# Reading a nanobody's interface with acylphosphatase

The target is an acylphosphatase from Bacteroidota, a small enzyme that hydrolyses acyl phosphates. The site lies where a helix runs beside a β-sheet, mixing hydrophobic side chains with lysines and glutamates.

Target sequence: METISIIVSGLVQGVYYRQSTKEKALELGISGMVKNLPDGNVHIRATGTADQLEQLVQWCKQGPPHAKVKEVKVENEDMQVFMGFAILRN

Starting nanobody: QVQLQESGGGLVQAGGSLRLSCTTSGFTLGVFAISWFRQAPGEEREFVGAIRLSDGSTDYADSVKGRFTISRDNAKNTFYLQMNSLKTEDTAVYYCAKNTTWTPRGPTGGYDYWGQGTQVTVSS

All structures and binding effects here are model predictions, and experiments might show otherwise. Numbering runs sequentially along each chain, without an antibody scheme.

At the start, the nanobody's CDR1 loop reaches the helix and sheet, while CDR3 follows the target strand from Lys70 to Val74. Each step mutates the best nanobody so far, called the reference, and is compared with it. Mutations carry forward only when they improve on it.

## CDR3 and the strand near target Lys70

The nanobody's Pro104 rests against target Lys70. Does P104V improve binding, or is it a liability? It is a predicted liability, and the variant cannot be placed reliably on the target. The loop may accommodate a β-branched side chain poorly here.

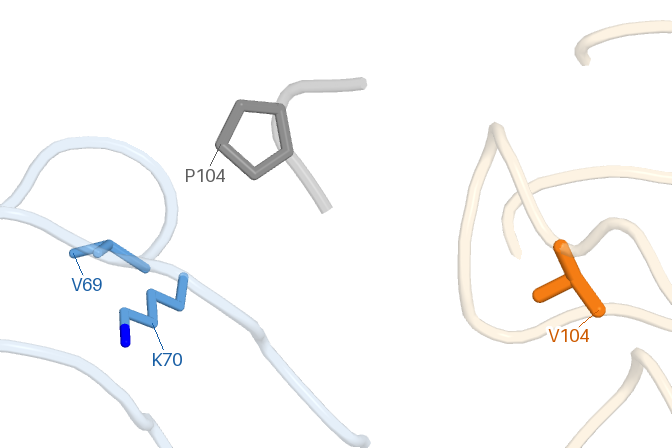
P104V is overlaid on the reference pose near target Val69 and Lys70, with the old side chain gray, the new one orange and target residues blue. Here and below, any dashes link polar atoms that lie close in one sampled model; the description keeps to bonds found in a majority of the models.

Further along CDR3, Thr108 has no steady contact with the target. Is the nanobody a worse binder after T108S? Yes, it is predicted to bind worse. Its pose is uncertain, and the contacts do not explain why one methyl group matters.

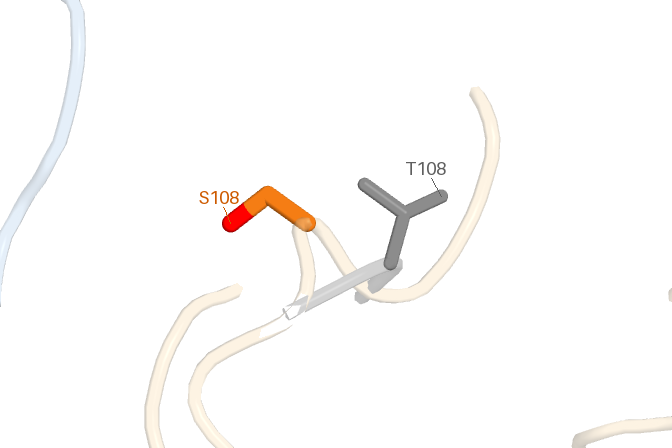
T108S is overlaid on the reference pose, with no target residue close enough to draw.

## The CDR1 edge and neighbouring loops

The nanobody's Phe27 lies against target Asn76, and its Pro104 against target Lys70. True or false: F27Y/P104A boosts affinity? False; computed affinity stays about level, so the reference stands. Tyr27 meets target Glu2, Ala104 forms a backbone hydrogen bond with target Lys70, and the nanobody's Trp102 gains contact with target Glu71. These gains may be offset by losing proline's rigidity, though neither mutation is tested alone.

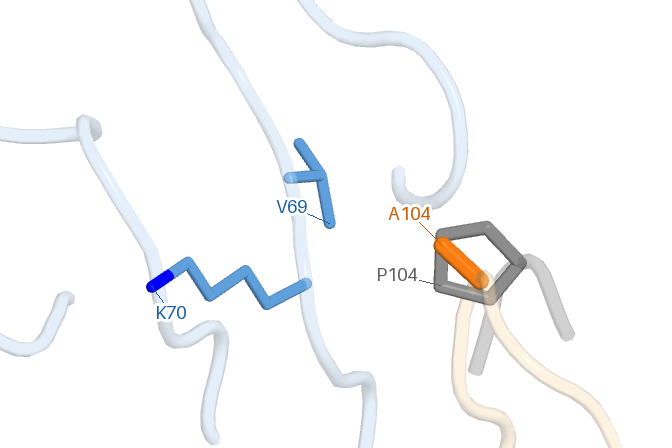
P104A is shown with target Val69 and Lys70.

F27D/L29V changes both Phe27, beside target Asn76, and Leu29, which nestles among target Ile4, Leu53 and Glu54. Is this a favourable change? No, the prediction is unfavourable, with no dependable pose. Valine may fall short of the hydrophobic patch, or aspartate may be repelled by nearby target Glu2.

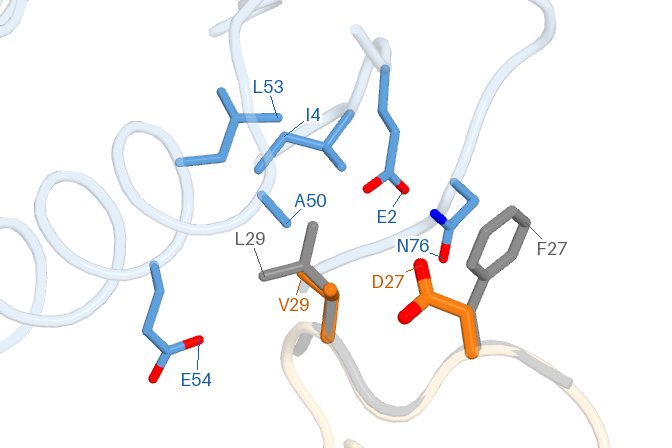
F27D/L29V is overlaid on the reference pose near target Glu2, Ile4, Leu53, Glu54 and Asn76.

In CDR2, Arg52 makes no lasting contact with the target. Does R52K weaken binding? In the model it does, and the binding geometry becomes unclear. The positive charge is preserved, and no direct contact accounts for the loss.

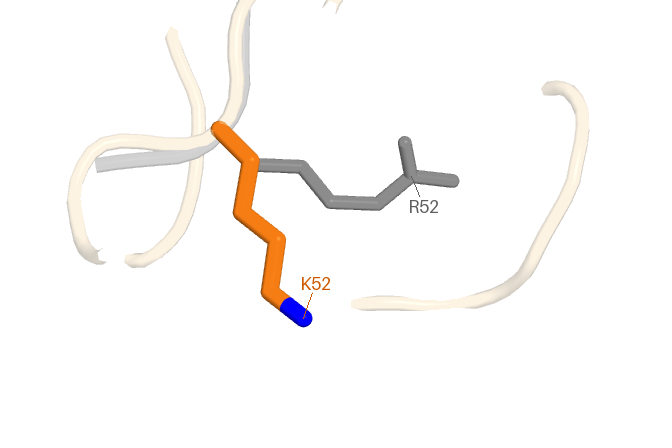
R52K is overlaid on the reference pose, with no target residue within drawing range.

## CDR3 and CDR1 across strand and helix

The nanobody's Thr103 only grazes target Lys70 and Glu71. Does T103S help binding or hurt it? It is predicted to hurt, leaving the placement in doubt. With so little contact to lose, threonine's branch may matter more for the loop's shape.

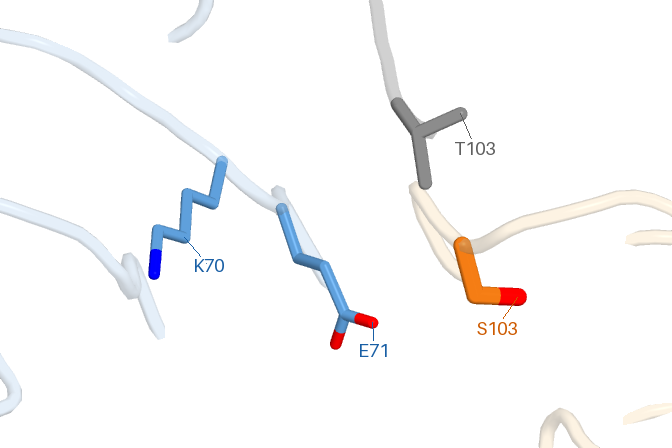
T103S is overlaid on the reference pose beside target Lys70 and Glu71.

The nanobody's Gly30 brushes target Glu54 and Val74, while its Trp102 presses against target Lys61 and Val72 and shares a backbone hydrogen bond with that valine. Does G30A/W102Y make a worse binder than the reference? Yes, modelled binding is worse, and no clear pose emerges. Tyrosine's smaller ring may cover less surface, although the added methyl at position 30 could also contribute.

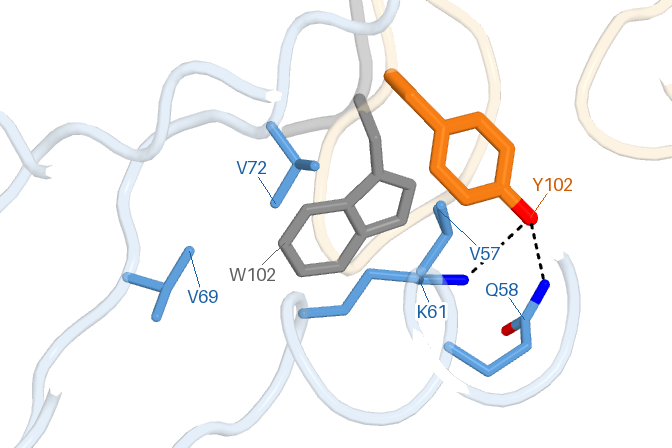
W102Y is shown with target Val57, Gln58, Lys61, Val69 and Val72.

The nanobody's Leu29 touches target Ile4, Leu53 and Glu54, and its Thr101 leans on target Glu71. True or false: L29F/T101D raises affinity? False; expected affinity falls, and the complex is poorly defined. Aspartate beside a glutamate could be repelled, and a rigid phenyl ring may not fit where leucine does.

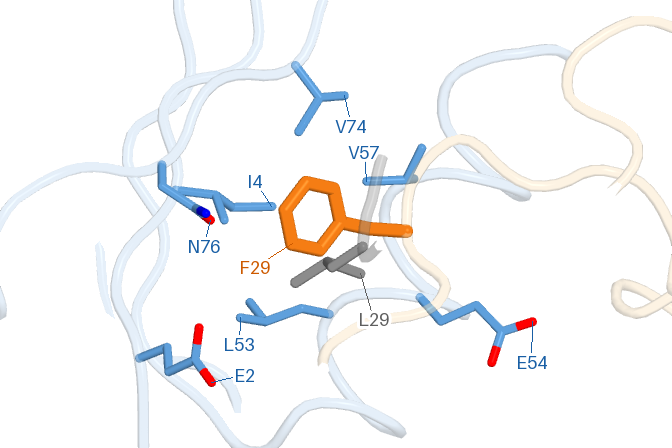
L29F is shown among target residues including Ile4, Leu53, Glu54 and Val57.

F27H/P104W replaces the residues that touch target Asn76 and Lys70, respectively. Is the pair favourable for binding? No, it is computed to be unfavourable, with no trustworthy pose. Tryptophan may be too bulky for proline's place, or the more polar histidine may be a poor substitute for phenylalanine.

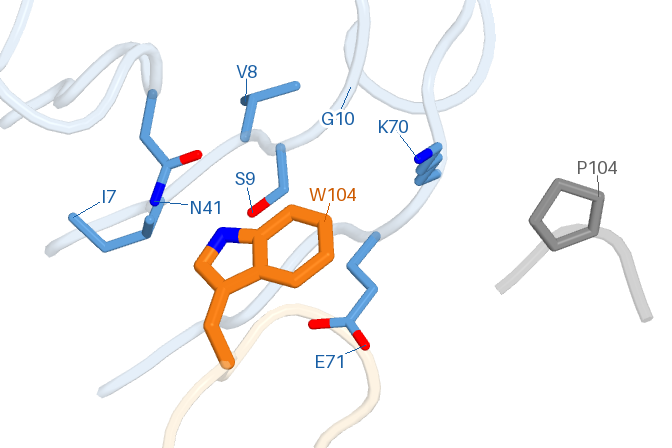
P104W is overlaid on the reference pose near target Ile7 to Gly10, Asn41, Lys70 and Glu71.

## CDR2 and the helix

The reference is still the starting nanobody, whose Ser54 has no steady partner on the target. Does S54R weaken binding? No, it strengthens predicted binding, and this variant becomes the reference. Arg54 lies against target Gln58 and hydrogen-bonds to it. Its long side chain probably bridges a gap that serine cannot, a benefit that seems to outweigh the nearby positive charge of target Lys61.

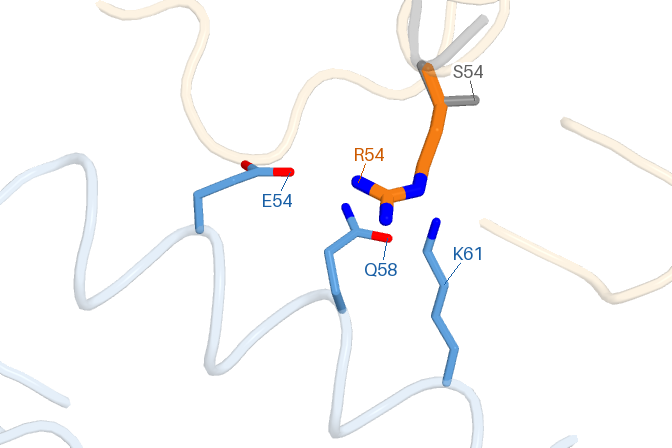
S54R is shown with target Glu54, Gln58 and Lys61.

## The backbone pairing along CDR3

The nanobody's Asn99 has no steady target contact, while its Thr100 hydrogen-bonds to target Lys73 and, backbone to backbone, to target Val74. Does N99Q/T100V improve binding, or is it a liability? It greatly improves predicted binding, and both mutations join S54R in the reference.

Gln99 also lacks a steady partner, and Val100 keeps the backbone bond but loses the one to target Lys73. Elsewhere, the nanobody's Thr28 gains a hydrogen bond to target Glu2, its Val31 meets target Val57, and its Phe32 reaches target Val72. Its Arg54 no longer sits close to the like charge of target Lys61. Valine favours an extended backbone and may help the whole interface settle, but the credit cannot be divided between the two mutations.

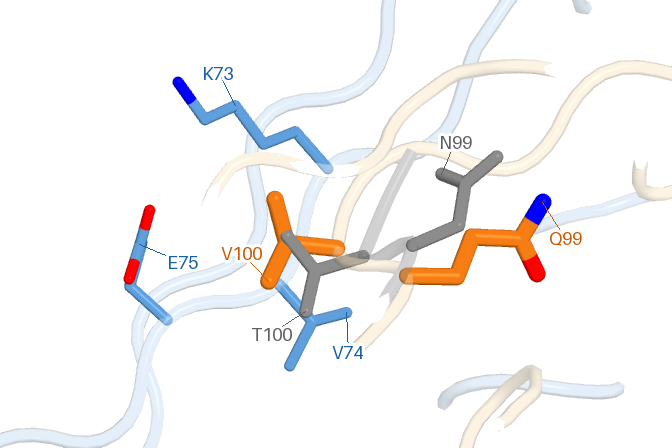
N99Q/T100V is shown with target Lys73, Val74 and Glu75.

The nanobody's Trp102 still contacts target Lys61 and Val72, with a backbone bond to the latter. Is the binder worse after W102Y alone? Yes, it is predicted to bind far worse, with no reliable placement. Tyrosine could make the same backbone bond, so the loss probably reflects the missing breadth of tryptophan's double ring.

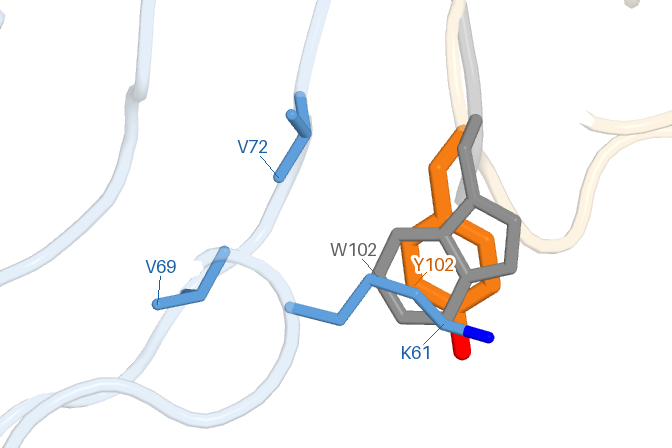
W102Y is shown with target Lys61, Val69 and Val72.

## Around the rim of the site

The nanobody's Arg54 now lies along target Glu54 and Gln58, hydrogen-bonding to the glutamine. True or false: R54L boosts affinity? False; computed affinity drops sharply, and the pose is unresolved. Leucine offers neither a side-chain hydrogen bond nor a positive charge, which likely suits this polar stretch of helix poorly.

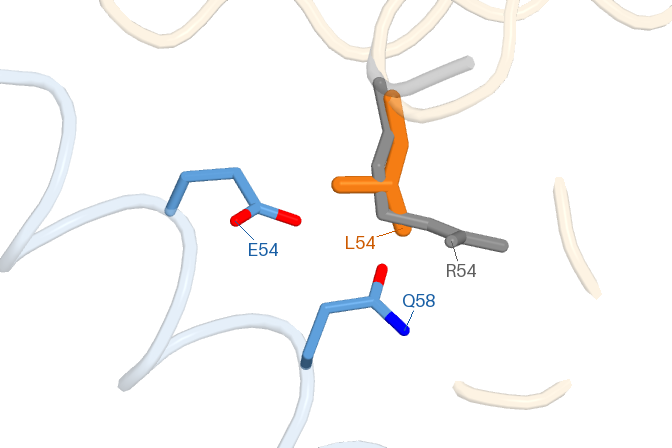
R54L is overlaid on the reference pose beside target Glu54 and Gln58.

In CDR3, Thr103 skims target Lys70 and Glu71, and Tyr113 touches and hydrogen-bonds to target Glu75. Is T103S/Y113F a favourable change? No, it is strongly unfavourable in the model, which finds no convincing pose. Phenylalanine lacks tyrosine's hydrogen-bonding hydroxyl, but T103S already hurts on its own in the starting design, so Y113F cannot be singled out.

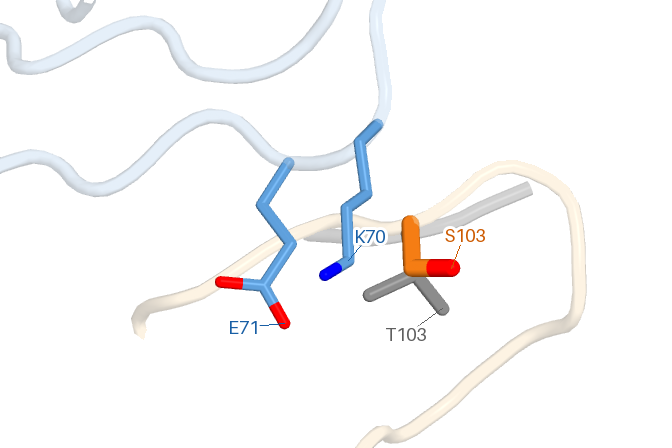
T103S is shown with target Lys70 and Glu71.

In this reference, Phe27 makes only glancing contact with target Asn76. Does F27L weaken binding? Yes, predicted binding is far weaker, and the arrangement is uncertain. That faint contact does not explain the loss; perhaps the aromatic ring supports CDR1 itself.

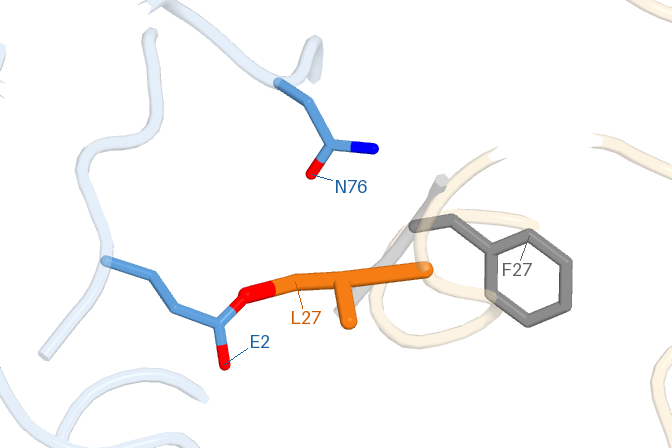
F27L is shown with target Glu2 and Asn76.

## The helix face and adjoining strand

In CDR1, Gly30 just reaches target Glu54, and Val31 sits against target Val57 and Val74. Is G30I/V31I an improvement or a liability? It is a large predicted liability. Ile31 keeps both valine partners, while Ile30 finds no steady contact. The extra bulk may strain the loop, particularly where flexible glycine is lost, though the contacts leave the cause open.

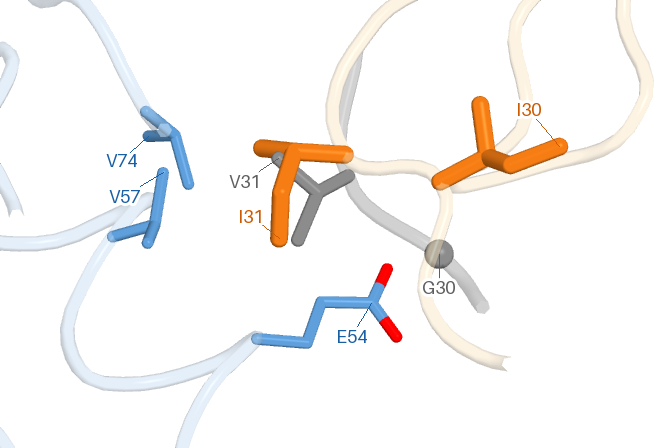
G30I/V31I is shown with target Glu54, Val57 and Val74.

R54G removes the side chain that touches target Glu54 and hydrogen-bonds to target Gln58. Is the result a worse binder than the reference? Yes, it is expected to bind far worse. Gly54 has no steady contact, and CDR1 loses both the bond from Thr28 to target Glu2 and the contact from Val31 to target Val57. This suggests that arginine helps hold the wider interface in place.

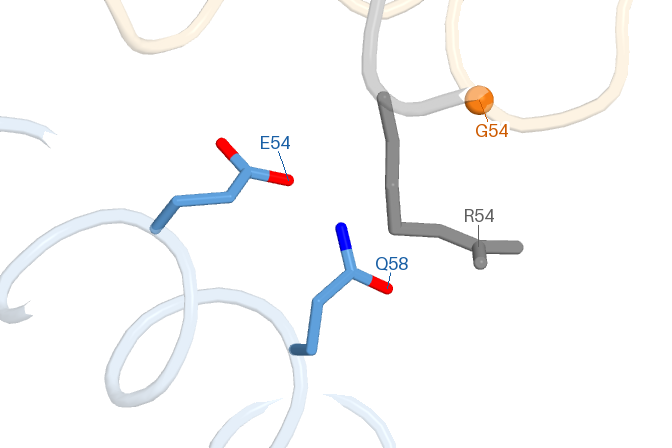
R54G is shown with target Glu54 and Gln58.

The nanobody's Phe32 fits among target Val57, Lys61, Val72 and Val74, and its Thr101 touches target Glu71. True or false: F32K/T101N increases affinity? False; modelled affinity falls steeply, without a well-defined complex. Lysine would bring charge into a hydrophobic patch beside another lysine, a plausible cause, although the asparagine may contribute too.

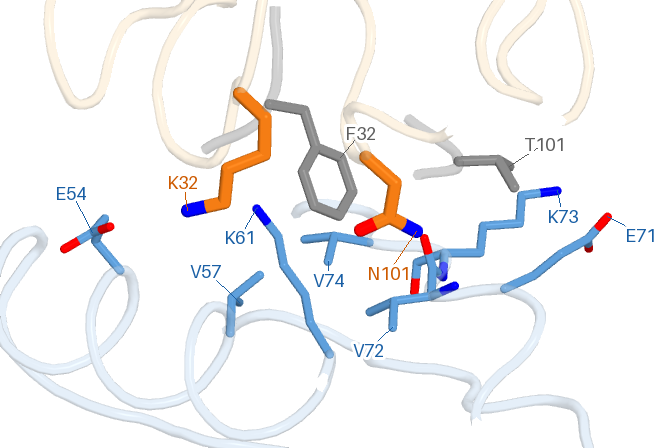
F32K/T101N is overlaid on the reference pose near target Val57, Lys61, Glu71, Val72 and Val74.

T101Y changes only the threonine resting on target Glu71. Is it favourable for binding? No, the prediction is strongly unfavourable, and the variant's position is unclear. A compact, β-branched residue may be the better fit here, between two neighbours that bond to the target's backbone.

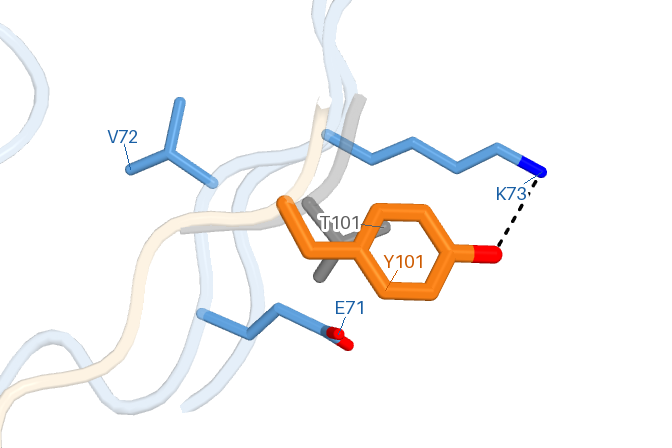
T101Y is shown with target Glu71, Val72 and Lys73.

## The whole interface

The best design carries S54R/N99Q/T100V. It is predicted to bind far better than the starting nanobody, and its interface is modelled with confidence.

Final nanobody: QVQLQESGGGLVQAGGSLRLSCTTSGFTLGVFAISWFRQAPGEEREFVGAIRLRDGSTDYADSVKGRFTISRDNAKNTFYLQMNSLKTEDTAVYYCAKQVTWTPRGPTGGYDYWGQGTQVTVSS

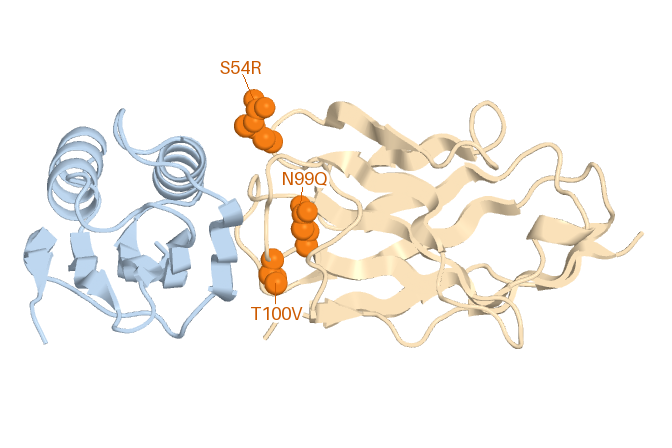
The final complex shows the target in pale blue and the nanobody in pale orange, with the S54R/N99Q/T100V side chains as orange spheres.

The predictions favour a binder that pairs with the target's strand and covers the hydrophobic patch beside it. The nanobody's Val100 and Trp102 make backbone bonds to target Val74 and Val72, while its Val31, Phe32 and Trp102 together cover target Val57, Lys61, Val72 and Val74. This centre appears to want nonpolar side chains, with tryptophan strongly preferred to tyrosine at 102. Gln99 and Val100 are supported as a pair.

Around that centre, the predictions favour polar partners. The nanobody's Arg54 supplies reach and a hydrogen bond to target Gln58, and it far outperforms leucine or glycine. Its Thr28 hydrogen-bonds to target Glu2 and Asn76, its Asp112 forms a salt bridge with target Lys73 despite sitting near target Glu75, and its Tyr113 hydrogen-bonds to that glutamate.

The modelled outcomes argue against a bulky ring at nanobody position 101 and, less directly because the mutations come in pairs, against charge at 32 or extra bulk at 30 and 31. They also favour keeping the nanobody's Phe27, Arg52, Thr103 and Thr108: these residues touch the target little if at all, yet even conservative replacements lower predicted binding.